# Side-chain changes in a minibinder against ribosomal protein L44e

The binder covers a surface of strand and helix, rich in basic residues and dotted with aromatic ones, on 50S ribosomal protein L44e from the Asgard group. All structures and outcomes here are computed predictions, not measurements, and real binding may differ.

Target sequence: MAGSKKTCSITGCDKPSKRSFSAPRINPSVNKVGLTVEDSRQRKTYLCREHWKQVKKAYKKARAPERMRWGP

Starting binder, 83 residues: SEEEEREMARLVDEIMGLIRKMSGEQKKKVFDKADDADAAADILIEVAEKGSPEEAFKKLKEDDISVEDLKKVLKVAEKVAAS

Predicted structure:
């Protein structure tokens, strides 16, 4: 079914989504790199290829403390 | 679809079974090697510590995780468990 194609959630972006996340999981990282989510009421945040590349490093860095809790 | 959900549930069960036997170092390897499926790996590692497969399935659906993402995580987890 091709009727429900998602676009990037970043303000001013109309590119197709490459990756999606629940909003609580990714929005802190989106905000940290200086990007703004268009409609923060949505449960999902969709990122195009370029915006995902920008956010990915911050997201993985933010998850590093959680990985330290996984033990030696 | 119902087929996809059944497949996802089976993959979740299998991956969590492997992760529950892993050391912290092995879990870090799974997350690092998961590449673009790293959100799926993150969820499954988190839930394997203190959650249920049902909770994992719900979170995976919430993040629009695909069967293909889970297949990637399984392959990585199998390699890490075998090494």

Each mutant is built on and compared with the baseline, the best design up to that point.

## The target's helical face and neighbouring strand

I45Y changes a residue in binder helix 3 that rests against target W70. The change is predicted to leave the complex about as stable, and is not kept. Tyrosine meets the same tryptophan, suggesting that either side chain can supply this contact.

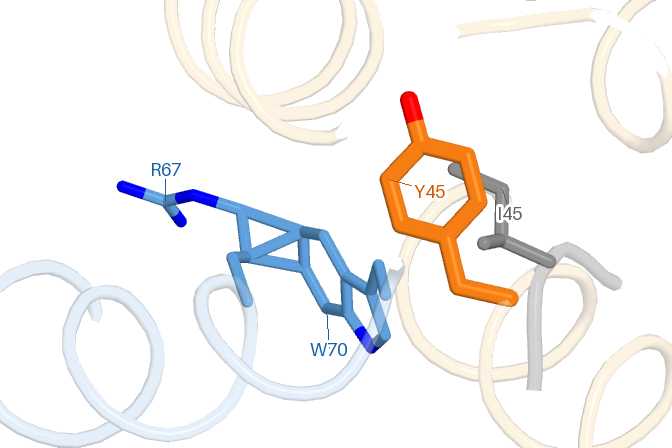
I45Y beside target R67 and W70, with the old side chain in gray, the new one in orange and target residues in blue. In every panel, a dashed line is a polar contact in that particular model; the text counts only contacts that most of the models share.

The next mutant combines D32W in helix 2 with D38F and A39D in helix 3. Beforehand, D32 grazes target R67, D38 forms salt bridges with target R19 and K60, and A39 touches target F21. Predicted binding is enhanced, and this mutant becomes the baseline. W32 lies against target K60 and A64, F38 sits among target W52, K56, Y59 and K60, and D39 pairs with target R19. Added nonpolar packing may explain the gain, though this comparison cannot apportion it.

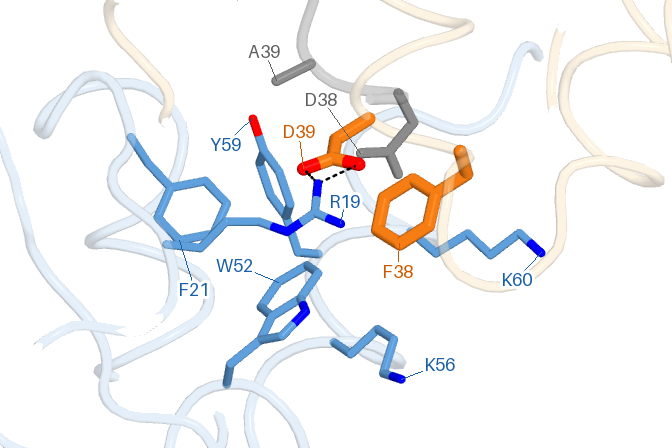
D38F and A39D with target R19, F21, W52, K56, Y59 and K60.

D63N neutralizes a helix 4 residue that touches target S20 and pairs with target K44. Computationally, the mutant binds more favorably than the baseline and replaces it. N63 hydrogen-bonds to the backbone of target S22, and through its own backbone to target R19. An amide, which both donates and accepts hydrogen bonds, may suit this strand better than a carboxylate.

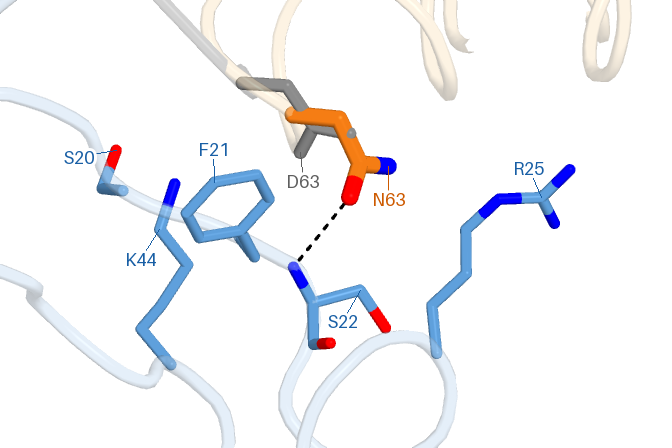
D63N with target S20, F21, S22, R25 and K44.

W32D restores the starting aspartate where tryptophan contacts target K60 and A64. Against the baseline it likely loses on binding, so W32 stays. D32 gains a salt bridge to target R67, but the tryptophan's packing disappears and binder F31 leaves target A64 and P65. The charge pair apparently cannot repay those losses.

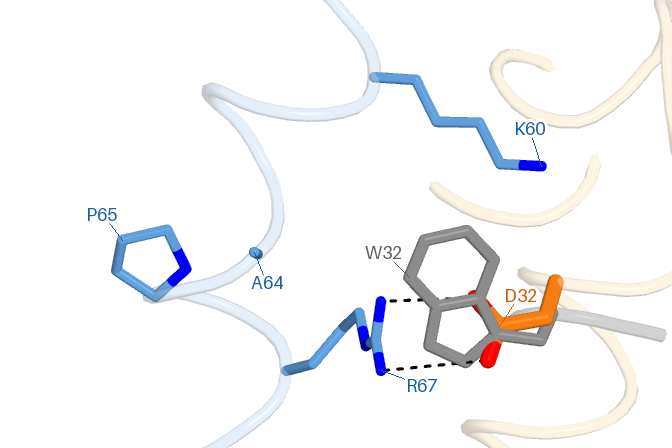
W32D with target K60, A64, P65 and R67.

E25R reverses the charge of a helix 2 residue with no persistent target contact. If it were made, binding would probably be severely compromised, and it is rejected. Binder R25 makes a backbone hydrogen bond with target P72, while binder F31 and W32 both lose target A64. Extra positive charge may be unwelcome near this basic target, although the contacts show no direct repulsion.

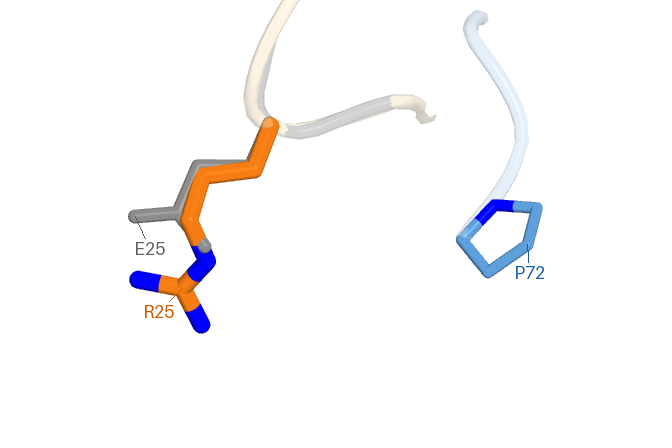
E25R near target P72, with the old binder superimposed on the new pose.

## The aromatic patch and the strand around target S20

D39V replaces the helix 3 aspartate that pairs with target R19. The change is predicted to stabilize the complex and is carried forward. V39 nestles against target F21 and Y59, binder F38 regains target W52, and binder D42 hydrogen-bonds to target Y59. A compact nonpolar group seems to suit these rings better than a charge.

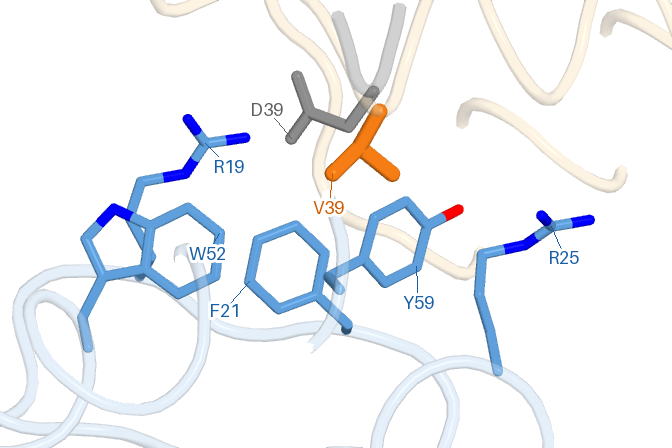
D39V with target R19, F21, R25, W52 and Y59.

D64E lengthens a binder loop residue that hydrogen-bonds to target S20 and forms a salt bridge with target K44. Predicted binding is greatly diminished, so D64 stays. Glutamate still engages S20 but no longer pairs with K44, suggesting that the extra methylene misplaces the carboxylate.

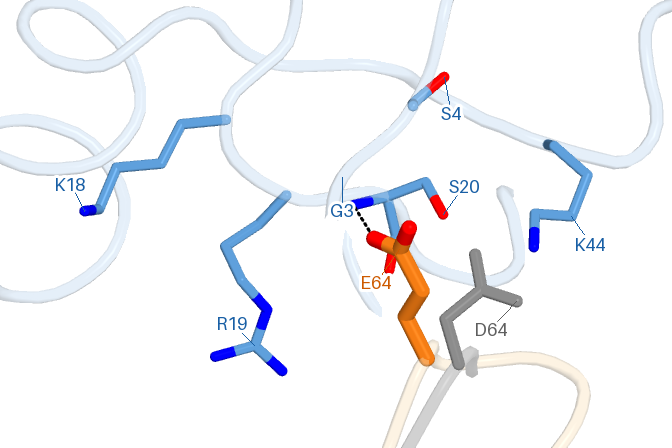
D64E with target K18, R19, S20 and K44.

G24D in helix 2 is combined with V39W and E46D in helix 3. In the baseline, G24 skims target W70 and P72, V39 contacts target F21 and Y59, and E46 pairs with target R25. Computationally, the mutant binds far less favorably and is discarded. Its placement on the target is too uncertain to assign contacts. Crowding by tryptophan is plausible, but no single change can be blamed.

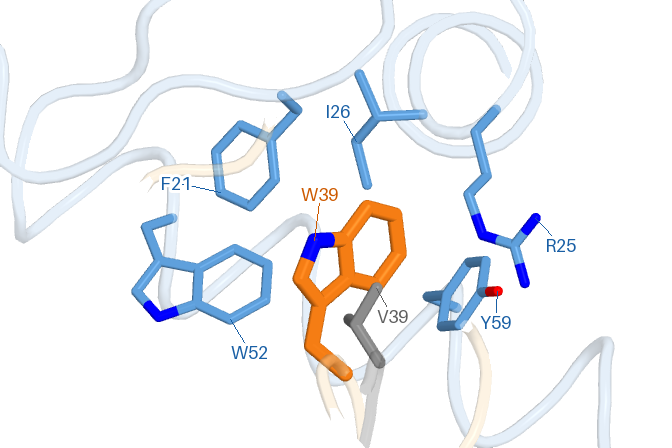
V39W with target F21, R25, I26, W52 and Y59.

D64G removes the loop side chain that holds target S20 and K44. It likely loses on binding against the baseline and is not kept. Glycine scarcely reaches either residue, and new backbone hydrogen bonds from binder E62 apparently do not compensate. Together with D64E, this suggests that both the charge and the reach of aspartate matter.

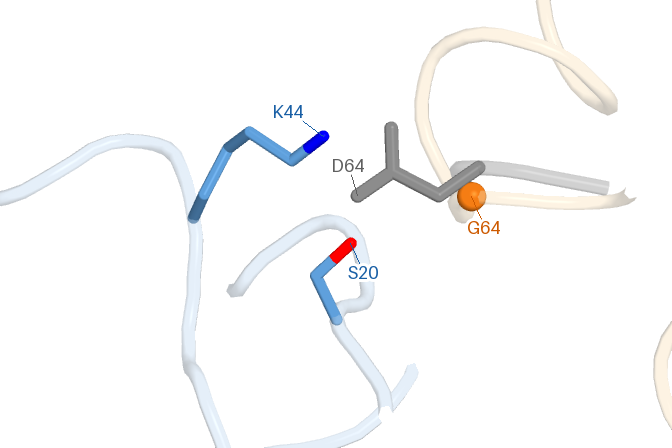
D64G with target S20 and K44.

N63I replaces the helix 4 amide, which in this baseline touches target F21 and hydrogen-bonds to the backbone and side chain of target S22. With this change, binding would probably be badly compromised, so N63 stays. Isoleucine keeps the F21 contact, but its side chain cannot form hydrogen bonds, a likely cause of the loss.

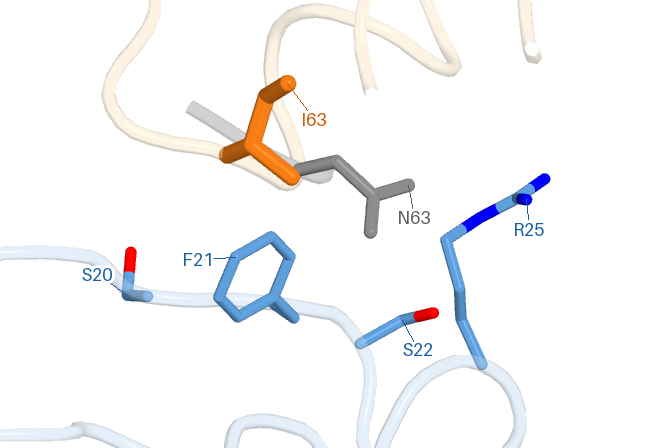
N63I with target S20, F21, S22 and R25.

F38I alters the helix 3 residue lying among target W52, K56, Y59 and K60. It is predicted to stabilize the complex and joins the baseline. I38 keeps all these partners except K56, which gains a salt bridge to binder D35, while binder D36 hydrogen-bonds to target W52. The smaller, branched side chain may let the adjacent loop settle closer.

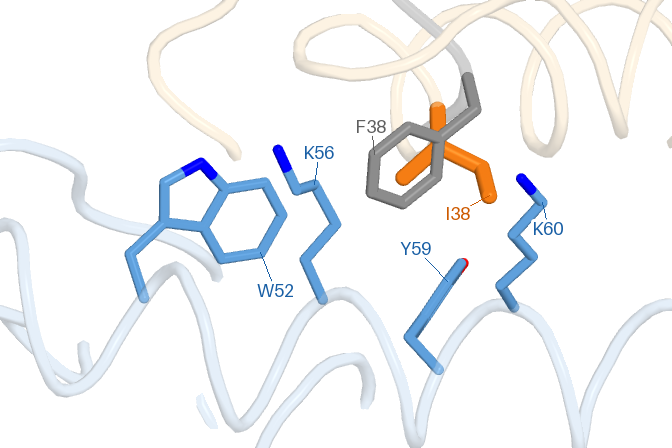
F38I with target W52, K56, Y59 and K60.

## The rim around target K56 and K60

W32K changes the helix 2 residue that covers target K60 and A64. Predicted binding is preserved, and the baseline stands. K32 retains both the packing and a backbone hydrogen bond with target K60, so its long aliphatic stem may stand in for the ring.

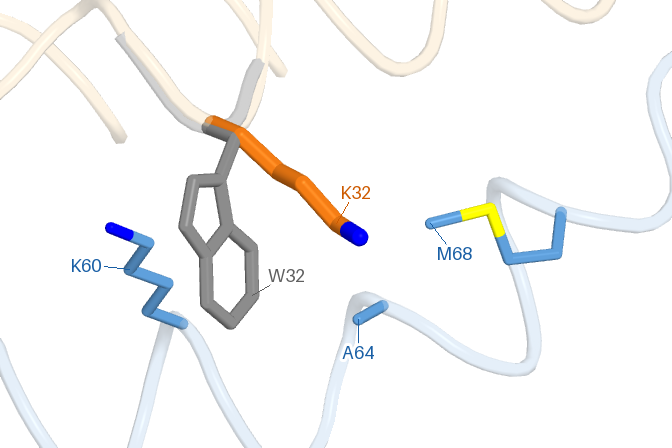
W32K with target K60, A64 and M68.

D35G removes a binder loop carboxylate paired with target K56. Computationally, the mutant binds comparably to the baseline and is not adopted. Glycine makes almost no contact with the lysine, suggesting that this salt bridge contributes little.

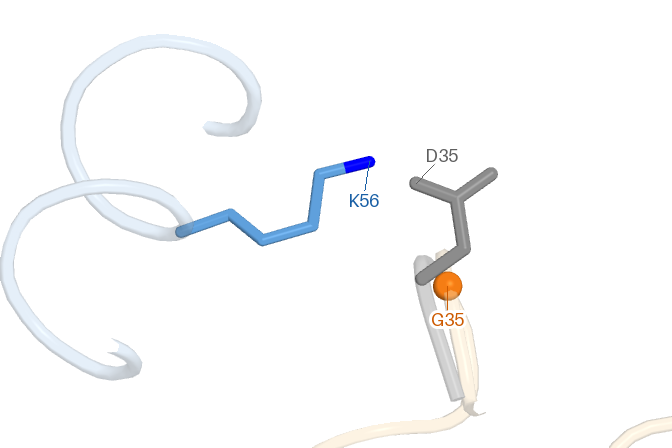
D35G with target K56.

D36E extends the next loop residue, which pairs with target K56, hydrogen-bonds to target W52 and bonds through its backbone to target R19. It likely ties with the baseline on binding, and D36 stays. Glutamate keeps all three interactions, so this site appears to accommodate extra length.

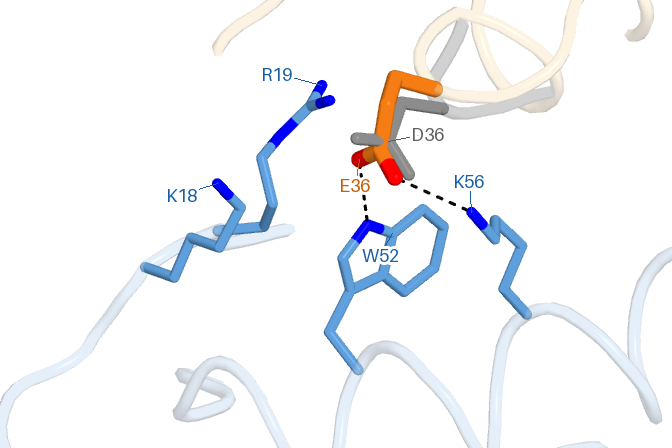
D36E with target K18, R19, W52 and K56.

D35Q puts a neutral amide in place of the loop aspartate that pairs with target K56. If it were made, binding would probably be unaffected, and the baseline is retained. Glutamine only brushes the lysine. As with glycine, the bridge seems dispensable, perhaps because binder D36 also pairs with that residue.

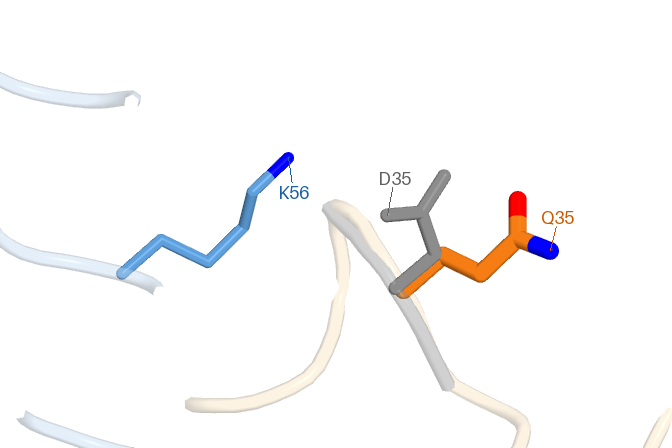
D35Q with target K56.

W32Y offers a smaller ring where the helix 2 tryptophan meets target K60 and A64. The predicted stability of the complex is essentially unchanged, and W32 stays. Tyrosine keeps the packing and backbone hydrogen bond with K60. Tryptophan, lysine and tyrosine all lie against that residue whereas aspartate does not, which may explain their ranking.

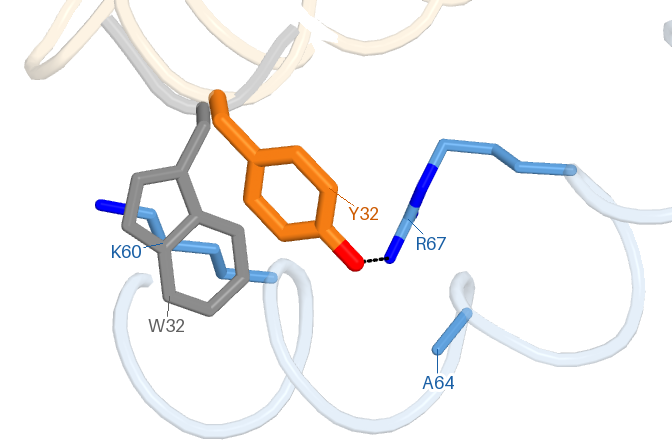
W32Y with target K60, A64 and R67.

## The whole interface

The best design is the baseline established by F38I, which differs from the start by D32W, D38I, A39V and D63N. Its predicted binding is far better than that of the starting binder, and its interface is modelled with confidence.

Final sequence: SEEEEREMARLVDEIMGLIRKMSGEQKKKVFWKADDAIVAADILIEVAEKGSPEEAFKKLKENDISVEDLKKVLKVAEKVAAS

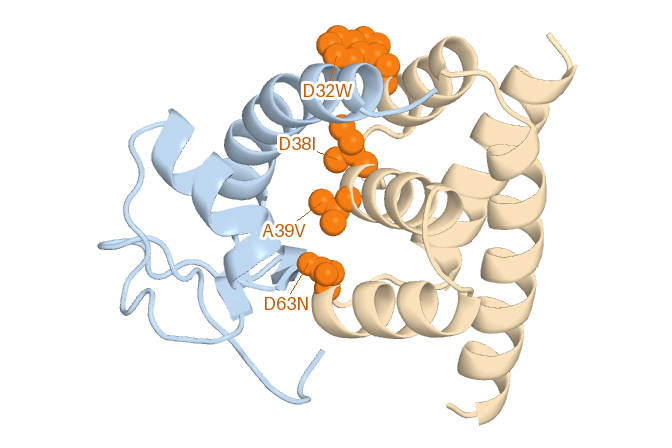
The final complex, with the target in pale blue, the binder in pale orange and side chains that differ from the start as orange spheres.

The predictions favor compact, branched hydrophobic residues at binder positions 38 and 39, against the target's F21, W52 and Y59. Beside them, binder F31 lies along the target helix, and position 32 does best with a side chain large enough to cover target K60. Along the target strand, they favor short polar groups: asparagine at binder position 63 for target S22, and aspartate at 64 for target S20 and K44. Binder D42 and E46 pair with target arginines, though neither is tested alone, while positions 35 and 36 tolerate the changes tried.

The predictions disfavor aspartate at binder positions 32, 39 and 63, arginine at 25, isoleucine at 63, and either lengthening or removing the side chain at 64.